# Tuning a nanobody against ribonuclease VapC

The target is ribonuclease VapC from Actinomycetes.

Target sequence: MKVSAPRVYFDTSVFVAIMLGPEAADHEAALTAVSAAQQGHTTGVASALVVAEVVGAPALRAPQGVPQAEALRRVQKAIEYFQRADLLYVEAGRQEGVRAAEIARDFNMKGADALHVALAEAARCATLFSLDNDHLKIGESIPGLHIQRPSGHAQVGIDLGDE

Starting nanobody, numbered sequentially along the chain: EVQLQASGGGFVQPGGSLRLSCAASGATSSNKASGWFRQAPGKEREFVSAIRNADPSKHYYADSVKGRFTISRDNSKNTVYLQMNSLRAEDTATYYCAWMGGRVLYESDIYWGQGTQVTVSS

Folding the sequences together gives this model.
């Protein structure tokens, strides 16, 4: 795409759904959204918090009914993915932490969940993709940021910039 | 309820020119840009060009049409135009005018006009 691609922030839950495989309920929709970023329809945004949370997710590192060797292979594959992924990483500083506290207060959510929202806002993302109901309840309540589930629909991805 | 009326399509030989127009009526206050997409048979709809409604000096083109197509807008008529010069067979498609915000993720976020056919053939 020759116009700018809109920025989309991927929450931890999106990557976890992809890495759990096709049996995960939202796997196809999550994969479609991340693939759209890889194809250049969007600019995929993440943070160090997302990387740490994906690797640390119990569903990935300690899944029921999965041999330990397979769980470790999945975790190692996740680490290797983030080492090579072409994602725009947004940094968290004091200002983002304070903003996250305001979001946690206003929308009644855990601090880490609110930090994802604050980081998406700071990176000027058009969308935060999440599978977490605490995120999804915000919807369009934060100006300029649409918090939504990945839908599985093909993405157009057009950003004409600021006025 | 935005209603879009596109016109100007037709048959033309390679190297020829056509001018598309698309007039909007109804509530368009939330839309910051207007433009054109096209869809050839068996292909996905693709971006062609866009222009800012409030600042027509800000205009955008797909690489495949840069230098050959010119987008413009008449704000008094709420109409967007696409001047298509040096047409090639690969420009053959249904052209759709579009009203949209400045940042668009899905096709459902766009107001679409009815398509107008452009056929470039010798």
């Amino acid at each position: 795409m020759k116009v700018s691609a809109p920025r989309v922030y991927f929450d931890t839950s999106v990557f976890v759904a992809i890495m759990l495989g096709p049996e995960a309920a939202d796997h196809e929709a999550a994969l479609t959204a991340v693939s759209a970023a890889q194809q250049g329809h969007t600019t995929g945004v993440a943070s160090a918090l997302v990387v740490a949370e994906v690797v640390g997710a119990p569903a990935l590192r300690a899944p029921q009914g999965v041999p330990q060797a397979e769980a470790l292979r999945r975790v190692q594959k996740a680490i290797e993915y983030f080492q090579r992924a072409d994602l725009l990483y947004v940094e968290a500083g004091r200002q983002e932490g304070v903003r996250a506290a305001e979001i946690a207060r206003d929308f009644n959510m855990k601090g880490a969940d609110a930090l994802h929202v604050a980081l998406a806002e700071a990176a000027r993302c058009a969308t935060l993709f999440s599978l977490d109901n605490d995120h999804l309840k915000i919807g369009e309540s934060i100006p300029g940021l649409h918090i939504q589930r990945p839908s599985g629909h093909a993405q157009v991805g057009i950003d004409l910039g600021d006025e | 309820e935005v209603q879009l009326q596109a016109s100007g399509g037709g048959f033309v030989q390679p190297g020829g020119s056509l001018r598309l127009s698309c007039a909007a009526s109804g509530a368009t206050s939330s839309n910051k840009a207007s433009g054109w997409f096209r869809q050839a048979p068996g292909k996905e709809r693709e971006f062609v060009s866009a222009i800012r409604n409030a600042d027509p000096s800000k205009h955008y083109y797909a690489d495949s049409v840069k230098g050959r197509f010119t987008i413009s807008r008449d704000n008094s008529k709420n109409t967007v135009y696409l001047q298509m010069n040096s047409l090639r067979a690969e420009d053959t498609a249904t052209y759709y005018c579009a009203w949209m915000g400045g940042r668009v993720l899905y096709e459902s976020d766009i107001y679409w006009g009815q398509g107008t056919q452009v056929t470039v053939s010798s």

All structures and substitution effects described here come from computational prediction, not from measurement.

## 1. Tyr106Trp and Glu107Asp

Is the Tyr106Trp, Glu107Asp variant predicted to bind more tightly than the baseline, here the starting nanobody?

Result: No, far less tightly.

In the binder's CDR3 loop, Tyr106 hydrogen-bonds to target Ser151 and rests against His153 and Gln155, while binder Glu107 touches target Val156. The variant cannot be placed reliably, so neither the larger ring nor the shorter acid can be singled out.

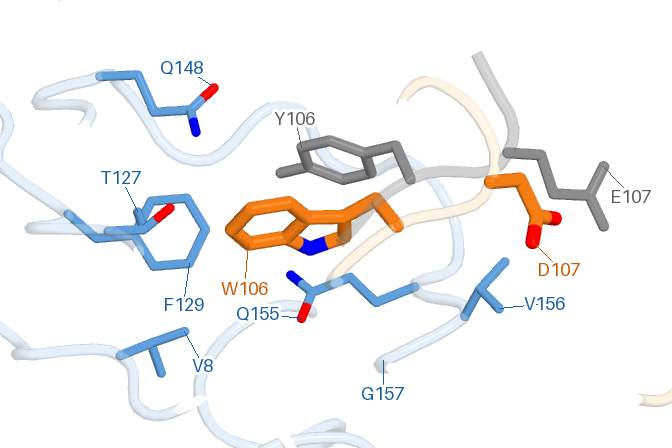
Tyr106Trp and Glu107Asp overlaid on the baseline pose, with old side chains gray, new ones orange and target residues, including Phe129, Gln155 and Val156, blue. Each close-up shows one of several predicted models, with close polar atoms joined by dashes; the description keeps to bonds found in a majority of the models.

## 2. Leu105Arg and Tyr106Phe

How do Leu105Arg and Tyr106Phe alter the way the binder recognises the target?

Result: Predicted recognition worsens sharply.

Binder Leu105, in CDR3, lies against target Phe129 and Gln155 and pairs its backbone with Val156 and Gly157. No dependable pose emerges for the variant. Arginine may put charge in a partly nonpolar site, and phenylalanine lacks tyrosine's hydrogen-bonding hydroxyl.

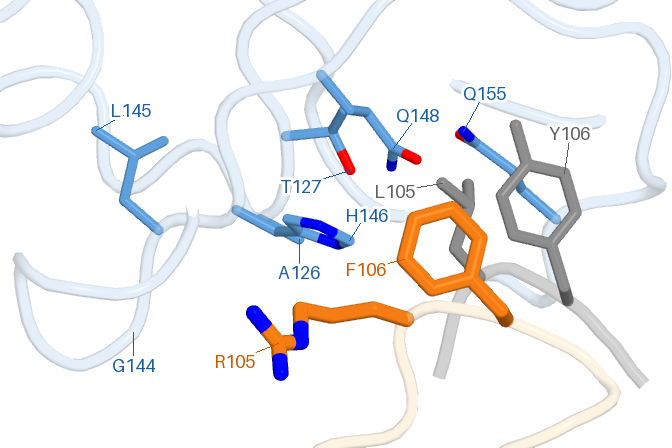
Leu105Arg and Tyr106Phe with target Thr127, Gln148 and Gln155.

## 3. Arg103Asp and Leu105Phe

How would Arg103Asp and Leu105Phe change the interaction with the target?

Result: They are predicted to weaken it greatly.

Binder Arg103, in CDR3, hydrogen-bonds to the target backbone at Arg124 and Gly144 and touches Ala126 and Asp159. The variant's placement is uncertain. An aspartate could repel target Asp159, or the rigid ring at binder position 105 could fit poorly.

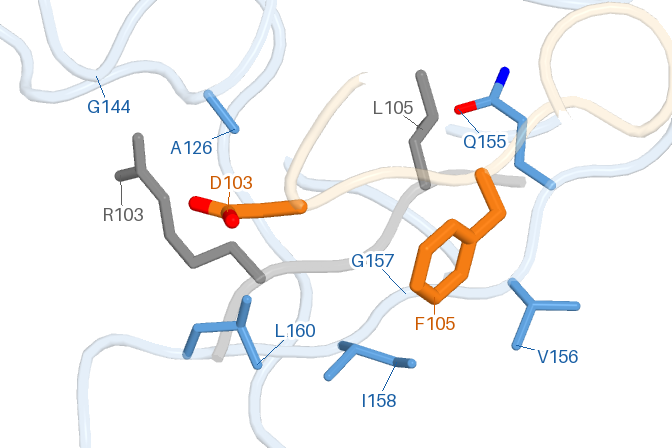
Arg103Asp and Leu105Phe with target Ala126, Gly144 and Gln155.

## 4. Arg52His and Leu105Arg

Do Arg52His and Leu105Arg damage the interface?

Result: Yes, predicted binding suffers badly.

Binder Arg52, in CDR2, donates hydrogen bonds to the backbone of target Leu160 and Gly161. Histidine may be too short to do the same, while Arg105 again replaces a hydrophobic side chain. With no trustworthy pose, both explanations remain tentative.

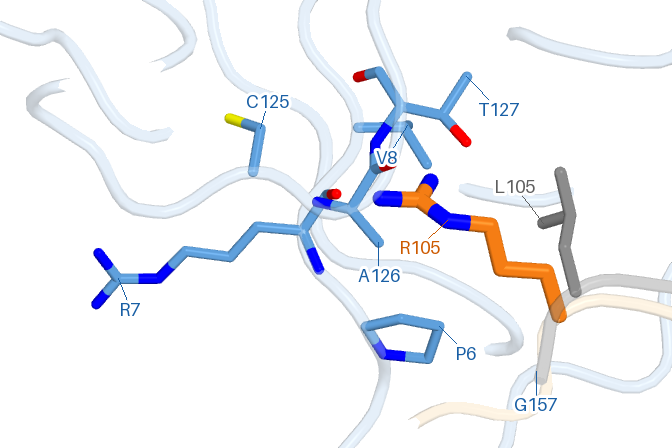
Leu105Arg overlaid on the baseline pose, with target Pro6, Val8 and Thr127.

## 5. Arg52Tyr and Tyr106Ser

Would Arg52Tyr and Tyr106Ser compromise the binder's hold on the target?

Result: Yes, the modelled hold is much weaker.

The variant finds no settled position. Tyrosine may not reproduce the bonds from binder Arg52 to the target backbone, and serine lacks the ring that lies against target His153 and Gln155.

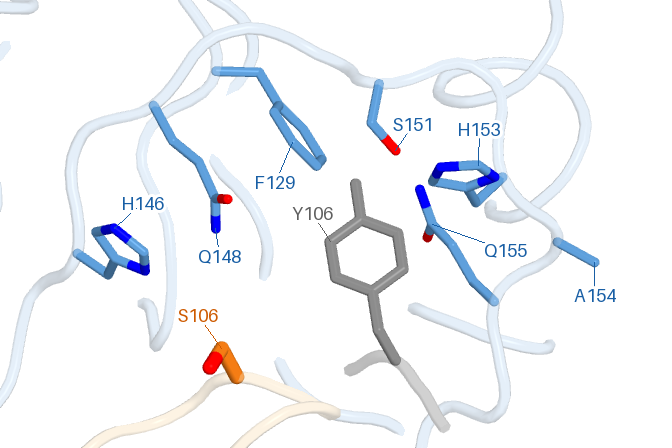
Tyr106Ser overlaid on the baseline pose, with target Ser151, His153 and Gln155.

## 6. Arg52Glu and Leu105Glu

If the Arg52Glu, Leu105Glu variant were built, would it beat the baseline at binding?

Result: Probably not; it is predicted to fall far short.

Both substitutions add negative charge to a binder that grips an acidic tail, containing target Asp159, Asp162 and Glu163. Repulsion is plausible, as is lost hydrophobic contact at binder position 105, but there is no reliable structure to check.

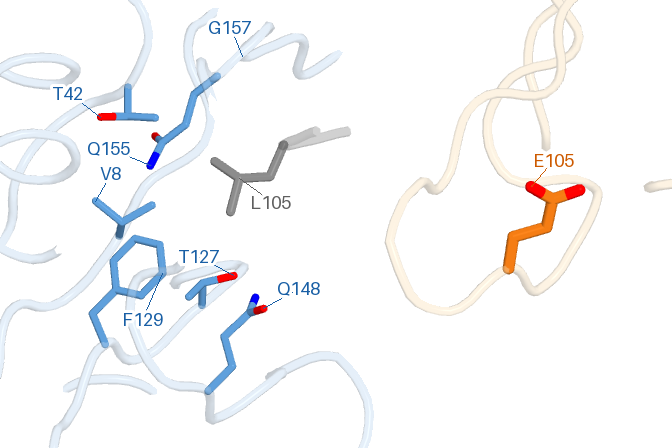
Leu105Glu overlaid on the baseline pose, with target Val8, Phe129 and Gln155.

## 7. Val104Leu

Does the Val104Leu variant bind more tightly than the baseline?

Result: No, it is predicted to bind far less tightly.

Binder Val104, in CDR3, pairs its backbone with target Ile158. Leucine could make that bond too, so the contacts do not explain why the variant has no clear pose. Perhaps valine's compact, beta-branched shape better supports an extended backbone.

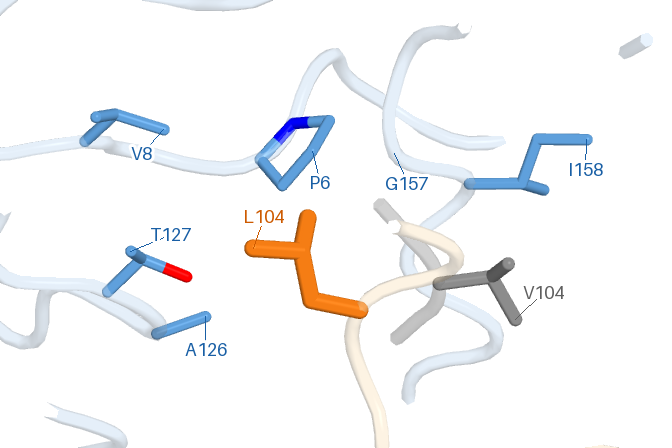
Val104Leu with target Pro6, Gly157 and Ile158.

## 8. Met100Phe and Arg103His

How do Met100Phe and Arg103His alter recognition of the target?

Result: Predicted recognition improves, and this variant becomes the baseline.

In CDR3, Met100 has no consistent target partner, whereas Phe100 meets target Leu160. Binder His103 gives up arginine's bonds to the target backbone, instead hydrogen-bonding to Asp159 and touching Gly161. Hydrogen bonds from binder Arg52 to target Leu160 and binder Leu105 to target Gly157 disappear. The new hydrophobic and polar contacts may outweigh these losses, though neither substitution is tested alone.

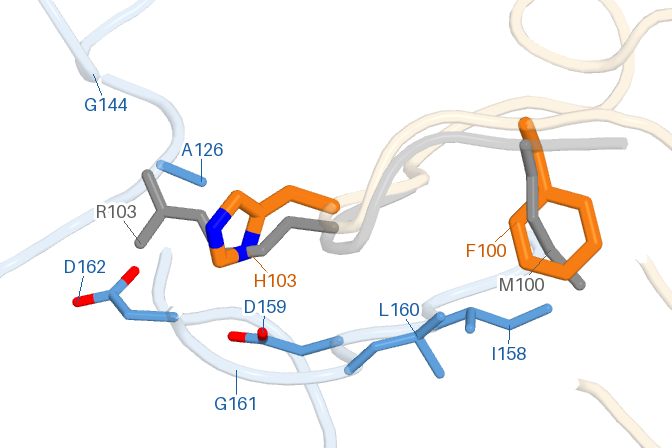
Met100Phe and Arg103His with target Asp159, Leu160 and Gly161.

## 9. Val104Ala and Tyr106Trp

How would Val104Ala and Tyr106Trp change the interaction?

Result: They are expected to weaken it severely.

In this baseline, binder Val104 also touches target Val156, which alanine may not reach. Tryptophan might fit poorly where tyrosine bonds to target Ser151. The variant's own contacts cannot be established.

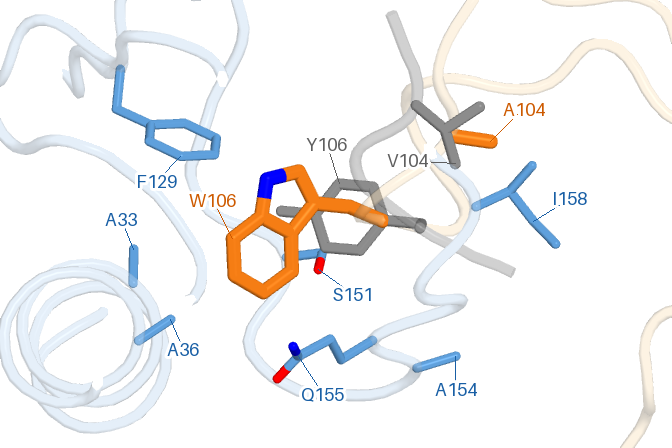
Val104Ala and Tyr106Trp with target Ser151, Gln155 and Ile158.

## 10. Arg52Lys and Tyr106Arg

Do Arg52Lys and Tyr106Arg harm the interface?

Result: Yes, computed binding suffers heavily.

Binder Arg52 now bonds to the backbone of target Gly161 and forms a salt bridge with Glu163. Lysine keeps the charge but loses the flat, branched hydrogen-bonding group, while Arg106 removes an aromatic ring. Either could explain the lack of a convincing pose.

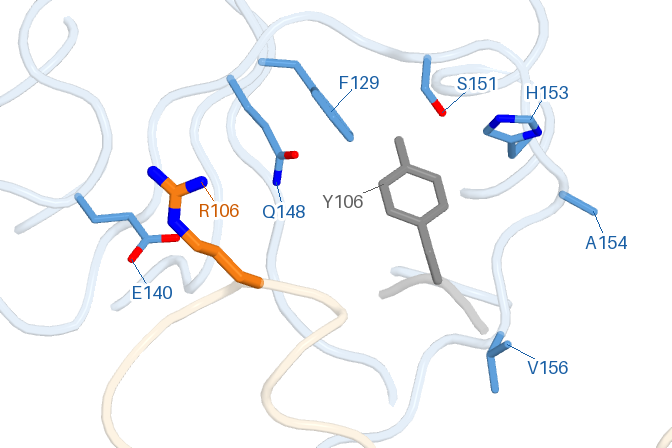
Tyr106Arg overlaid on the baseline pose, with target Phe129, Ser151 and His153.

## 11. Leu105Ile

Would Leu105Ile compromise the binder's hold?

Result: Unlikely; the hold is predicted to tighten, and the substitution joins the baseline.

Isoleucine keeps the contact with target Gln155 and the backbone bond to Val156, but touches Pro6 in place of Phe129. Next door, binder Tyr106 gains hydrogen bonds to target Gln155 and the Ser151 backbone. Moving the side chain's branch point appears to seat this stretch better while keeping it hydrophobic.

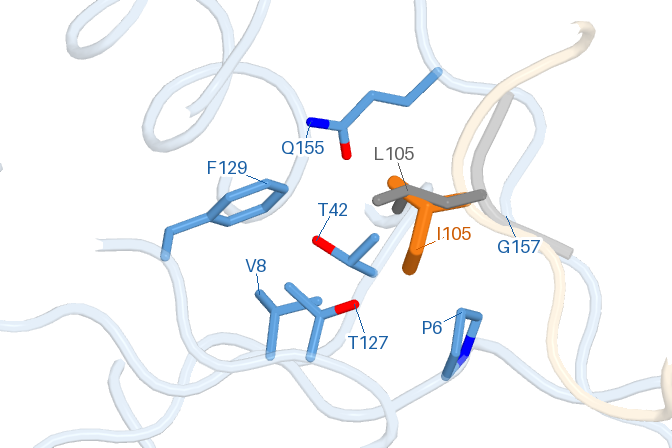
Leu105Ile with target Pro6, Phe129 and Gln155.

## 12. Gly102Leu and His103Lys

If built, would the Gly102Leu, His103Lys variant beat the baseline at binding?

Result: Most likely yes, by prediction, and it becomes the baseline.

In CDR3, Leu102 keeps glycine's backbone bond to target Leu160 and adds packing against Leu160 and Glu163. Binder Lys103 trades histidine's hydrogen bond to target Asp159 for a salt bridge with Asp162. The salt bridge to target Glu163 passes from binder Arg52 to Lys32, and Arg52 shifts its backbone partners from target Gly161 to Leu160 and Asp162. Added packing and complementary charge may both help, but their shares cannot be separated.

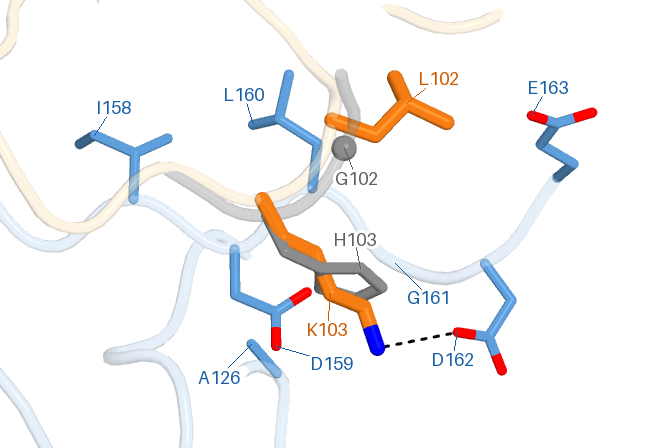
Gly102Leu and His103Lys with target Leu160, Asp162 and Glu163.

## 13. Val104Met and Ile105Thr

Does the Val104Met, Ile105Thr variant bind more tightly than the baseline?

Result: No, its modelled binding is far weaker.

Binder Ile105 now nestles against target Pro6, Thr42 and Gln155. Threonine keeps the branching but is smaller and polar, while methionine removes the branching at binder position 104. Either may leave the complex as poorly defined as it is here.

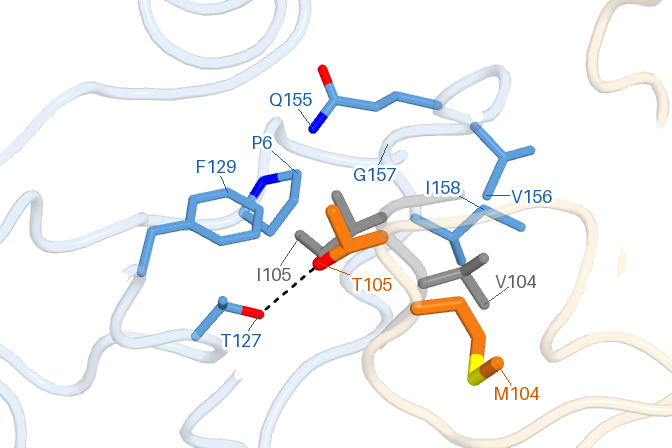
Val104Met and Ile105Thr with target Pro6, Gln155 and Ile158.

## 14. Lys103Pro

How does Lys103Pro alter recognition?

Result: Predicted recognition worsens, so lysine stays.

Proline still touches target Ala126 and Asp159 and adds Pro6, but loses the salt bridge to Asp162. Bonds from binder Lys32, Arg52 and His59 to target Glu163, Asp162 and Met1, respectively, also vanish. Lost charge or a constrained backbone may loosen the grip on the tail.

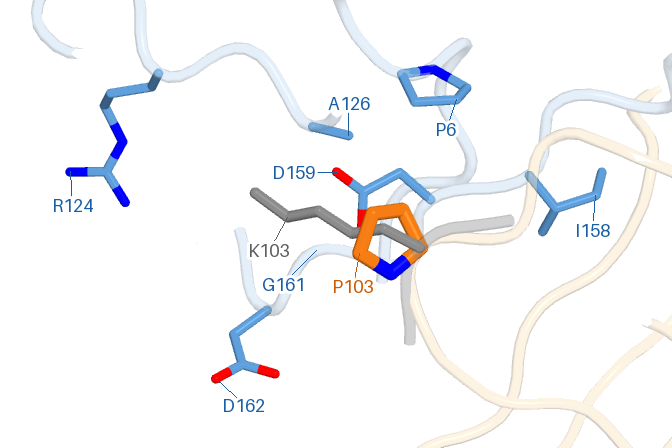
Lys103Pro with target Pro6, Asp159 and Asp162.

## 15. Glu107Ile

How would Glu107Ile change the interaction?

Result: The predicted interaction stays about the same, and the baseline keeps glutamate.

Both residues touch target Ala154 and pair with its backbone, though isoleucine loses contact with Val156. This suggests the backbone matters more here than the charge.

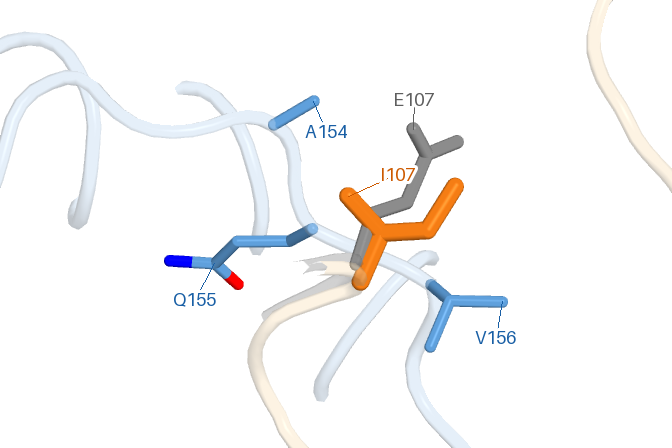
Glu107Ile with target Ala154, Gln155 and Val156.

## The best design and what the target favors

The best design carries Met100Phe, Gly102Leu, Arg103Lys and Leu105Ile. It is predicted to bind far better than the starting nanobody, with a confidently modelled interface.

Final sequence: EVQLQASGGGFVQPGGSLRLSCAASGATSSNKASGWFRQAPGKEREFVSAIRNADPSKHYYADSVKGRFTISRDNSKNTVYLQMNSLRAEDTATYYCAWFGLKVIYESDIYWGQGTQVTVSS

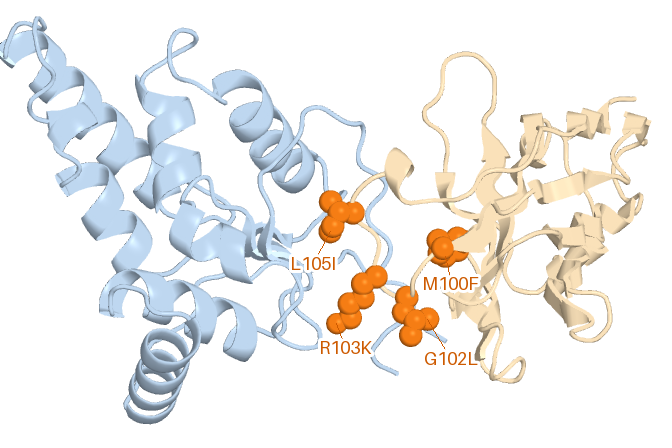
The final complex, with the target pale blue, the binder pale orange and side chains that differ from the start as orange spheres.

The predictions favor a CDR3 that pairs its backbone with the target's C-terminal tail through binder positions 102, 104, 105 and 107. Binder Phe37, Phe47, Ala50 and Tyr60 together cover the tail's hydrophobic Val156, Ile158 and Leu160. Isoleucine is preferred at binder position 105. Hydrophobic Phe100 and Leu102 are also favored, although each is tested only alongside a substitution at 103.

The tail's acidic end appears to want positive partners, supplied by binder Lys32, Arg52 and Lys103. The predictions also favor keeping binder Val104 and Tyr106, though the evidence for Arg52 and Tyr106 comes only from paired substitutions. Position 107 tolerates isoleucine. The clearest things to avoid in the binder are leucine at 104 and proline at 103; less certainly, the predictions disfavor charged, polar or aromatic residues at 105 and acids at 52 or 103.